A phenylalanine juts from a helix of PTS lactose/cellobiose transporter subunit IIA, from Lentilactobacillus, with greasy side chains around it and charged ones farther out. This protein is our target, and a 75-residue minibinder lays two helices across that patch. Every structure and outcome here is computed, and none has been measured in a lab.

The target: MKDAELNQISMTMLSQAGKAKKNIQEALVVMEQSEADADRVAEYLGNAHEALVEAHKAQNRAIKHSDTLTYSLLFTHAQDTLMNTEEGLFLVQHFIKIINNKLK

The starting binder: MSRDLESALDDIGRVFEIFLDKFAYRFDRLKSTIGSDDPARARVVQHKEERYRLSMILFRRIYDLFVRRLRRRAA

The predicted pose of the binder on its target:
Amino acid sequence: MKDAELNQISMTMLSQAGKAKKNIQEALVVMEQSEADADRVAEYLGNAHEALVEAHKAQNRAIKHSDTLTYSLLFTHAQDTLMNTEEGLFLVQHFIKIINNKLK
Amino acid sequence: MSRDLESALDDIGRVFEIFLDKFAYRFDRLKSTIGSDDPARARVVQHKEERYRLSMILFRRIYDLFVRRLRRRAA
């Protein structure tokens, strides 16, 4: 895989992970309000999920060429950023599920 | 505090502790696989340490928000 293509994939991953993180943060802002709008929260978390799907599609393009992949600091950073953002989304969704199951 | 609230706080606390332990374990493994013999690789480790710290701040904010939300619902 050419270095320019790997850089483009990495930047796409970072852009989409950043979009997901922003949407997670907006969902948290909504949830801090006394009468949180559940539809608004679900919309932001859905947007975050869709951005992560796009980031994974980009990552899969790089993985298809795994035999020719060399160590890339930018790609490694993008992968870590993507994984950390996914863990943040998972944590938020899991906590919402606990609250809805225990306090309804 | 109701039993449902106490149970929810316990569950959130347990999940968060397990989550943090797994995240710290993965970070330690990642750091050890990069090594530090090369100045460029040393900069990668430094960036990952900074990102780890920022991620921990975010995860803590998420935890604190949900604890506050639970207590508001119970009040």
């Amino acid at each position: 895989m050419k270095d320019a293509e790997l850089n483009q994939i990495s930047m796409t991953m970072l852009s989409q992970a950043g979009k997901a993180k922003k949407n997670i943060q907006e969902a948290l802002v909504v949830m801090e309000q006394s009468e949180a709008d559940a539809d608004r929260v679900a919309e932001y978390l859905g947007n975050a999920h869709e951005a992560l799907v796009e980031a994974h599609k980009a990552q899969n393009r790089a993985i298809k060429h795994s035999d020719t992949l060399t160590y890339s600091l930018l790609f490694t950073h993008a992968q870590d950023t993507l994984m950390n953002t996914e863990e943040g989304l998972f944590l938020v969704q899991h906590f919402i599920k606990i609250i809805n199951n225990k306090l309804k | 505090m109701s039993r449902d609230l106490e149970s929810a706080l316990d569950d959130i606390g347990r999940v968060f502790e397990i989550f943090l332990d797994k995240f710290a374990y993965r970070f330690d493994r990642l750091k050890s696989t990069i090594g530090s013999d090369d100045p460029a690789r040393a900069r990668v480790v430094q960036h990952k340490e900074e990102r780890y710290r920022l991620s921990m701040i975010l995860f803590r904010r998420i935890y604190d928000l949900f604890v506050r939300r639970l207590r508001r619902r119970a009040a």

That phenylalanine is the target's F95. Each step makes a few swaps in the binder, always working from the best design so far.

Step 1 brings L30→I, L65→T and F66→I, which together greatly boost predicted binding. T65 still lies against target L28 and E32, and its hydroxyl adds a hydrogen bond to E32. The smaller I66 keeps target F95 and I99 but gives up M31, V92 and I96. Position 30 makes no lasting contact either way. A polar group may suit the acidic E32, though no swap can claim the credit alone. All three carry forward.

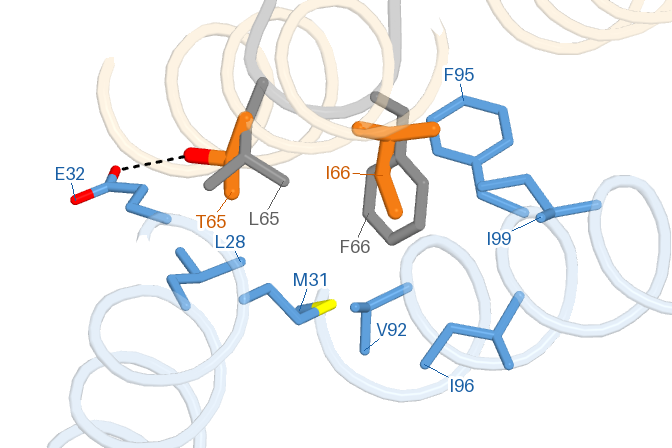
F66→I and L65→T near target L28, E32, F95 and I99, with old side chains gray, new ones orange and target residues blue. These views use one predicted model apiece and draw its polar contacts as dashes; only those that persist from model to model count as bonds in the text.

In step 2, L5→V, V15→P and Y63→K render the binder far less potent in the model. V15 rests against target H94, F95 and I98, while proline holds none of them and probably distorts its helix. K63 only grazes target F95, where tyrosine sat snugly, and position 5 stays at the fringe. The swaps are dropped.

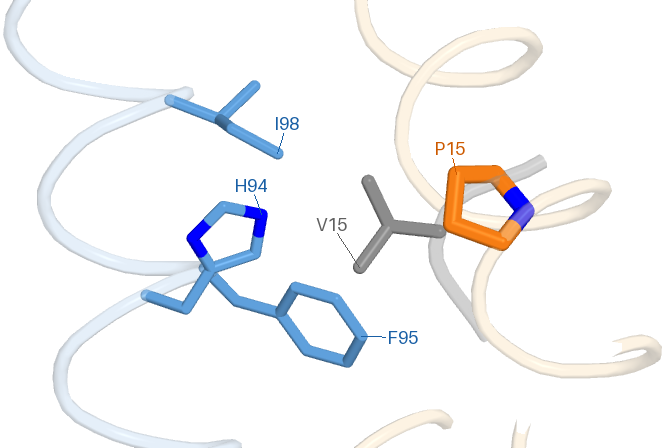
V15→P beside target H94, F95 and I98.

With F23→H and I66→V, step 3's binder is predicted to hold the target more firmly. F23 leaned on target N84, whereas histidine hydrogen-bonds to target E87, plausibly a better match for this polar stretch. V66 lets go of target I99 but stays on F95. Binder R69 gains a hydrogen bond to the target backbone as binder S55 loses one to target N84. This becomes the best design so far.

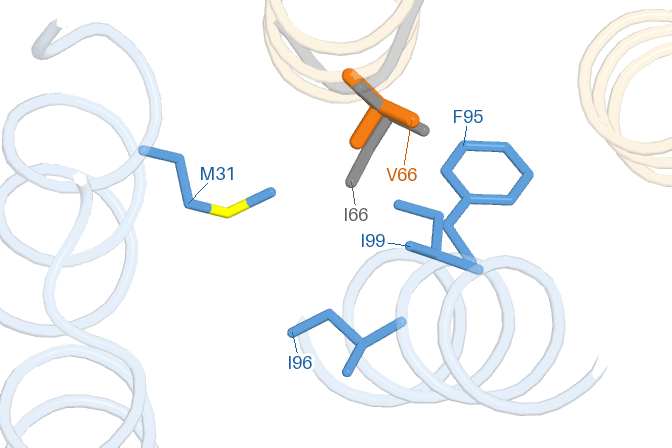
I66→V among target M31, F95, I96 and I99.

Here's the takeaway for step 4, H47→F and L58→S: predicted binding deteriorates. F47 meets target H77 as histidine did, but its ring cannot hydrogen-bond. Serine loses leucine's faint touch on target N84 and G88, and nearby binder R61 leaves target L28. Neither swap stays.

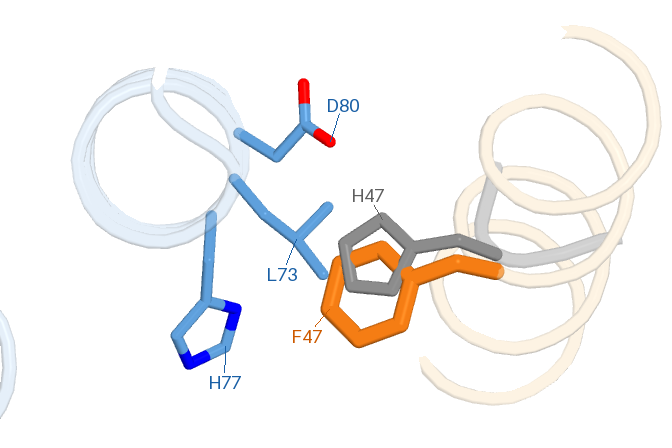
H47→F near target L73, H77 and D80.

Once step 5's L58→H and V66→M are in the sequence, expected affinity is much lower. H58 just brushes target K21, while M66 keeps target F95 and reaches M31. Binder R61 and I62 both come away from target L28, so the larger side chains may be nudging the second helix out of place. Both are discarded.

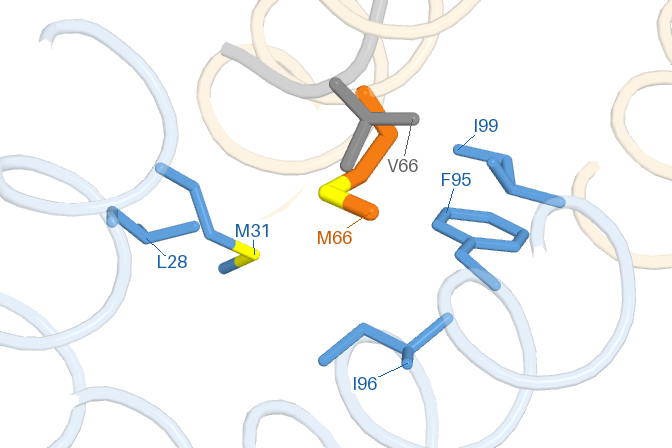
V66→M with target L28, M31, F95 and I99.

Added to the best design so far in step 6, D4→A, F16→Y and R69→I impair modelled binding. Positions 4 and 16 keep their partners. R69 hydrogen-bonds to the backbone of target M31 and Q33, where a helix ends, and isoleucine can only lean on M31 and E32. Binder T65 also loses its hydrogen bond to target E32. Those polar losses are a likely cost, and the set is dropped.

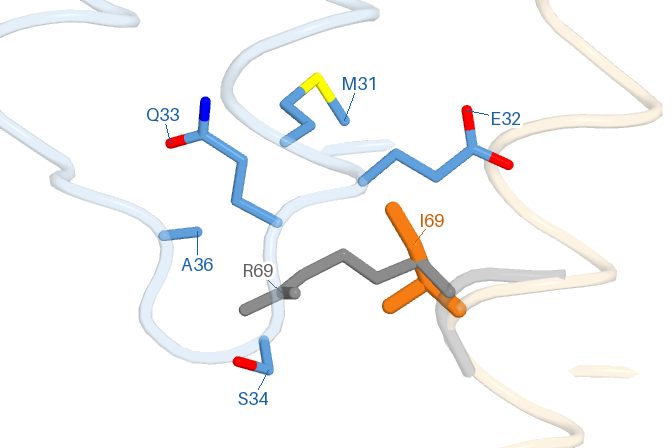
R69→I beside target M31, E32 and Q33.

Step 7's F19→I, R61→Y and T65→V make for a much less potent binder, as computed. I19 retains target L91 but no longer reaches E87. Y61 sits on target L28 as arginine did. Valine has threonine's shape without its hydroxyl, so the hydrogen bond to target E32 goes. Binder F16 and I62 also slip off target L91, suggesting a looser core. Nothing is kept.

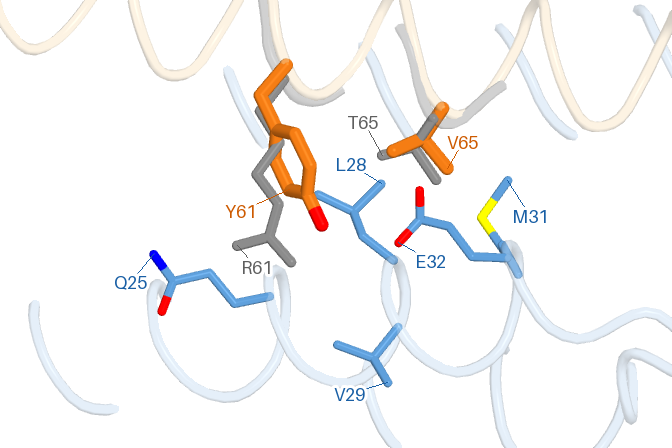
T65→V and R61→Y facing target L28 and E32.

With S55→Y and R69→M in step 8, the binder's predicted hold is less firm. Tyrosine adds target T81 to the existing N84 contact, but binder H47 leaves target H77. Methionine stays by target M31 without arginine's backbone hydrogen bonds, again hinting that this helix end favors a donor. The best design so far stands.

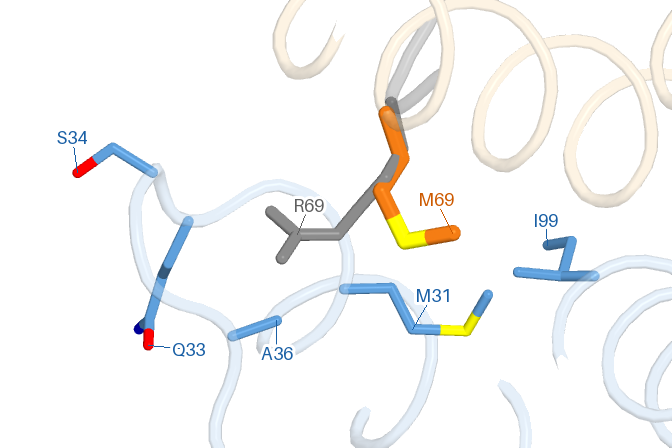
R69→M near target M31, Q33 and A36.

The takeaway for step 9, I12→L and F19→V, is that computed binding deteriorates sharply. L12 touches the same target residues as isoleucine, F95 and I98. V19, like I19 before it, keeps target L91 and loses E87, and binder I62 again leaves L91. A short branched side chain seems a poor substitute for the ring. Both swaps go.

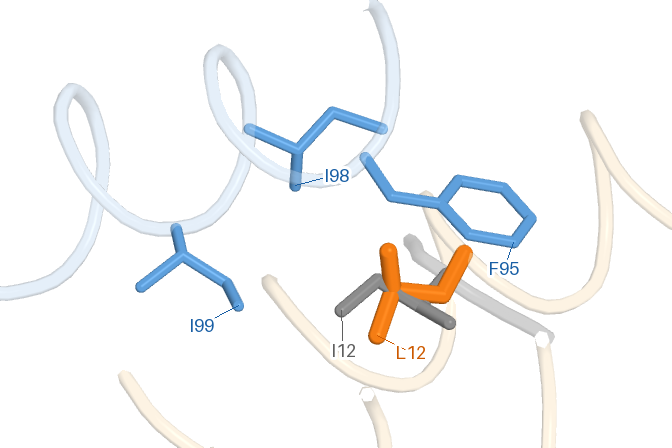
I12→L against target F95, I98 and I99.

Step 10 pairs D4→F with I12→L, and predicted affinity is far lower. F4 settles onto target K102 and L103, which aspartate hardly reached. L12 keeps its partners, but binder D11 loses target I98 and binder L70 loses target I99. The contacts don't explain so large a drop. Two setbacks sharing L12 suggest that isoleucine's shape matters, without proving it. The pair is set aside.

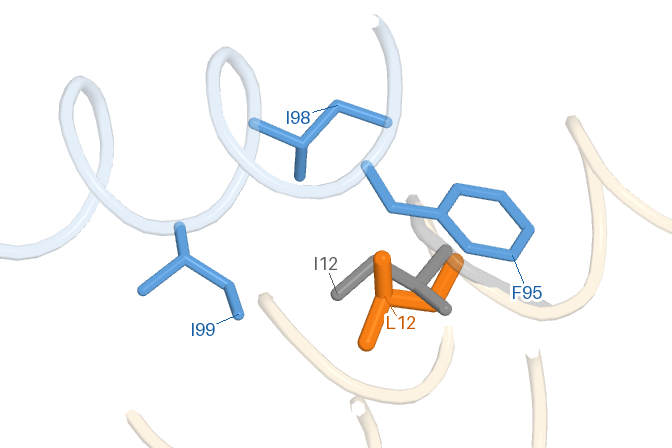
I12→L with target F95, I98 and I99 alongside.

Introduced in step 11, F59→V and R72→M severely impair predicted binding. F59 spans target E87, G88 and L91, where glycine's lack of a side chain presumably leaves room for a ring. Valine reaches only L91, and binder F16 and Y63 come off target F95. M72 trades a hydrogen bond to the backbone of target E32 for contact with S34. Neither carries forward.

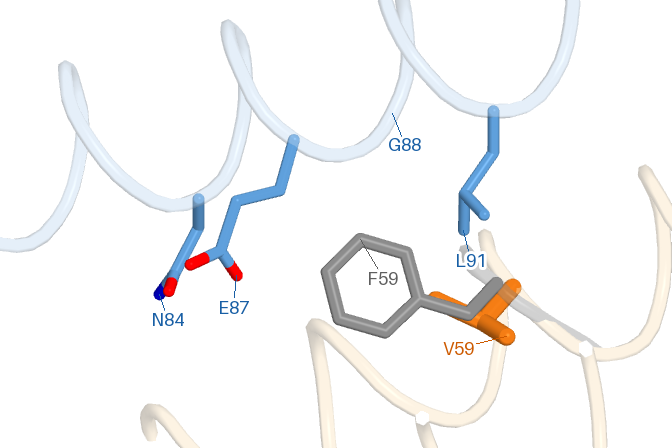
F59→V over target E87, G88 and L91.

In step 12, D4→P and F16→Y render the binder more potent in the model. P4 skims target K102 and L103 as aspartate did, and Y16 keeps target L91 and F95, so their own contacts explain little. Proline is often comfortable near a helix's start, which may help here. Elsewhere, binder R61 gains a salt bridge to target E32 and binder T65 reaches target M31, though binder R69 loses its hydrogen bond there. Both swaps join the best design so far.

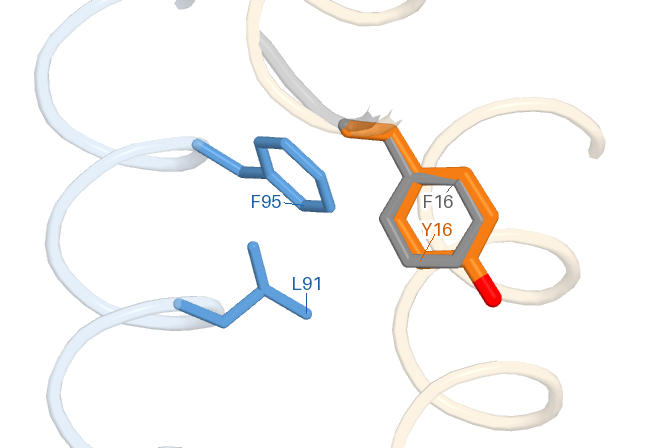
F16→Y beside target L91 and F95.

With step 13's H47→F and T65→R, the binder is expected to hold on far less firmly. F47 shifts to target L73 and T76, abandoning histidine's hydrogen bond to target H77. R65 keeps only target L28, losing M31 and E32, while binder R61 loses both L28 and E32. A long arginine may crowd a spot that threonine fits. The swaps are dropped.

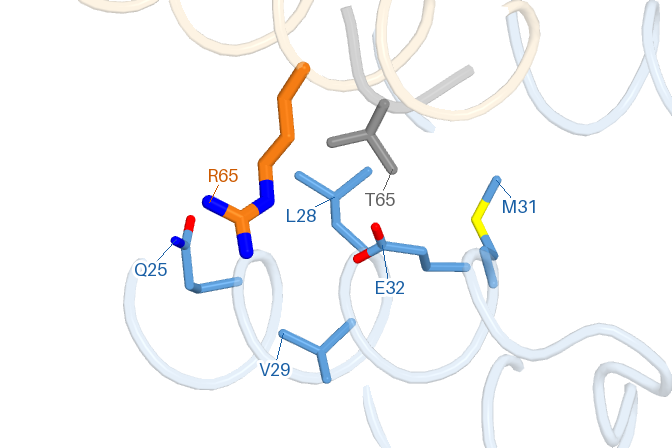
T65→R near target L28, M31 and E32.

Here's the takeaway for step 14, F19→W, R68→W and R72→I: predicted binding deteriorates badly. The model cannot place this binder reliably, so there are no new contacts to read. Tryptophan may be too bulky for F19's place on target E87 and L91, and isoleucine cannot replace R72's hydrogen bonds to the target backbone. R68 had only grazed target E32. None of the three stays.

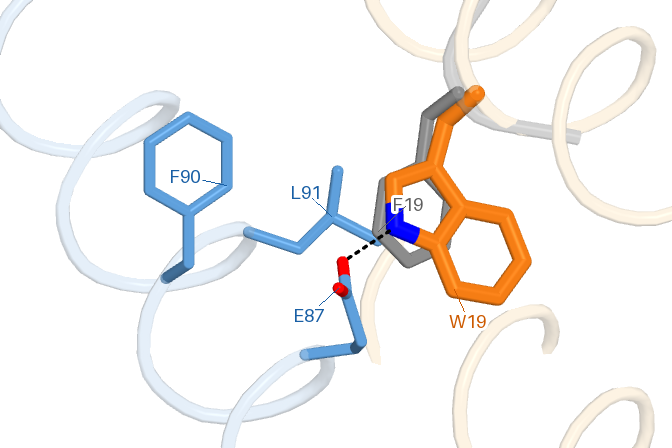
F19→W with target E87, F90 and L91.

Once F59→L and T65→R are in for step 15, modelled affinity is much lower. Leucine, like valine earlier, holds target L91 but misses E87 and G88, and binder Y16 leaves target L91 and F95. This time R65 forms a salt bridge with target E32 in place of threonine's hydrogen bond, yet that does not rescue the pair, which is discarded.

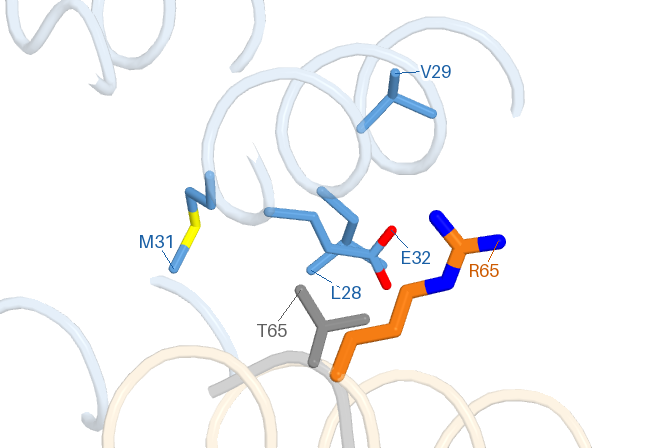
T65→R facing target L28, V29, M31 and E32.

Swapped into the best design so far in step 16, R51→M and L58→I leave predicted binding about the same. Methionine keeps target H77 and adds D80, T81 and a backbone hydrogen bond with N84, while position 58 remains marginal. Binder R61 loses its salt bridge and binder R72 its hydrogen bond to target Q33, so gains and losses may cancel. The swaps are not adopted.

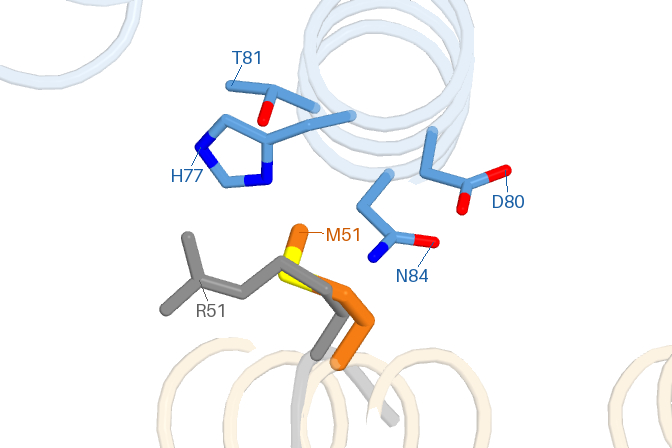
R51→M among target H77, D80, T81 and N84.

Step 17's R69→I and L70→V render the binder less potent, by prediction. V70 keeps target I99 and adds L103, but I69 cannot hydrogen-bond to the backbone of target Q33, and binder R61 leaves target L28 and E32. This echoes the earlier hydrophobic replacements of R69, and the pair is dropped.

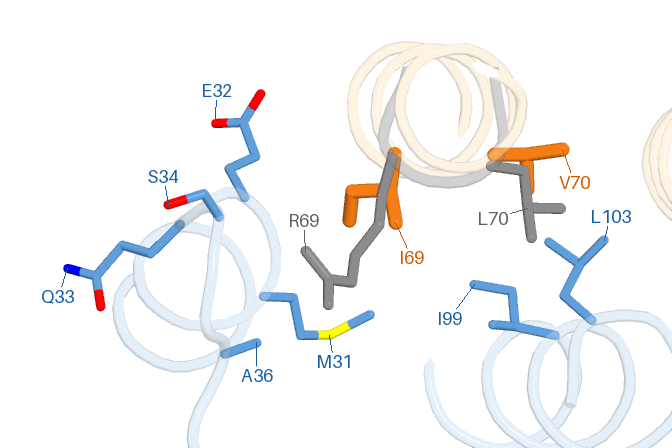
R69→I and L70→V near target M31, Q33, I99 and L103.

With F19→Y, L58→F and F59→Y in step 18, the modelled grip is less firm. All three add contacts: Y19 reaches target F90, F58 settles on target K21, I24 and G88, and Y59 hydrogen-bonds to the backbone of target N84. But target E87 loses its hydrogen bond from binder H23 and its salt bridge with binder R26, pairing with binder K22 instead. The extra bulk may upset that polar network. These swaps are not kept.

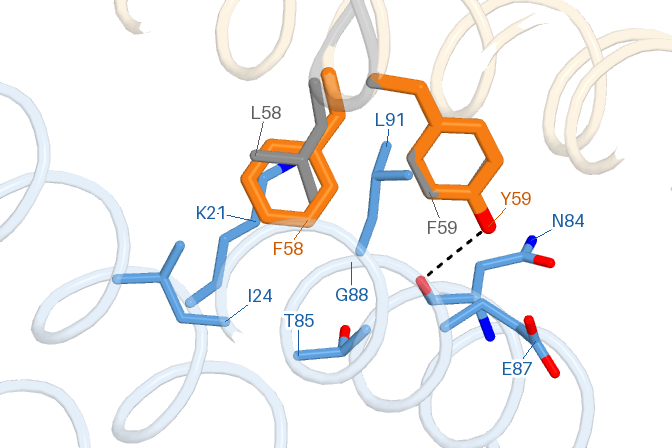
F59→Y and L58→F beside target K21, I24, N84, E87 and G88.

The overall best is the design from step 12, predicted to bind far better than the start. It carries D4→P, F16→Y, F23→H, L30→I, L65→T and F66→V.

Its sequence: MSRPLESALDDIGRVYEIFLDKHAYRFDRIKSTIGSDDPARARVVQHKEERYRLSMILFRRIYDTVVRRLRRRAA

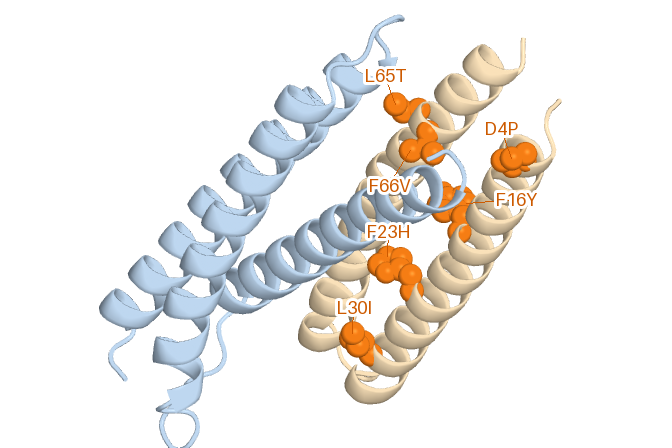
The whole final complex, with the target pale blue, the binder pale orange and side chains that differ from the start as orange spheres.

So what does this target want? Since the swaps came in groups, each preference is an inference. The predictions favor a closely fitted hydrophobic center, with binder I12, V15, Y16, I62 and Y63 around target F95 and a compact valine at 66. They also favor phenylalanine at binder positions 19 and 59, spanning target E87 and L91.

Around that center, they favor polar partners: binder T65 and R61 for target E32, binder H23 and R26 for target E87, and binder H47 for target H77. Binder R69 and R72 donate hydrogen bonds to the backbone around target M31 and Q33. The salt bridges from binder D11 to target K102 and from binder K48 to target D80 persist, though neither position is varied.

The predictions argue against proline in mid-helix, smaller side chains in place of those two phenylalanines, leucine at 12, arginine at 65, and greasy replacements for the rim's hydrogen-bond donors. Extra bulk deserves caution too, since a swap can add contacts of its own while its neighbors lose theirs.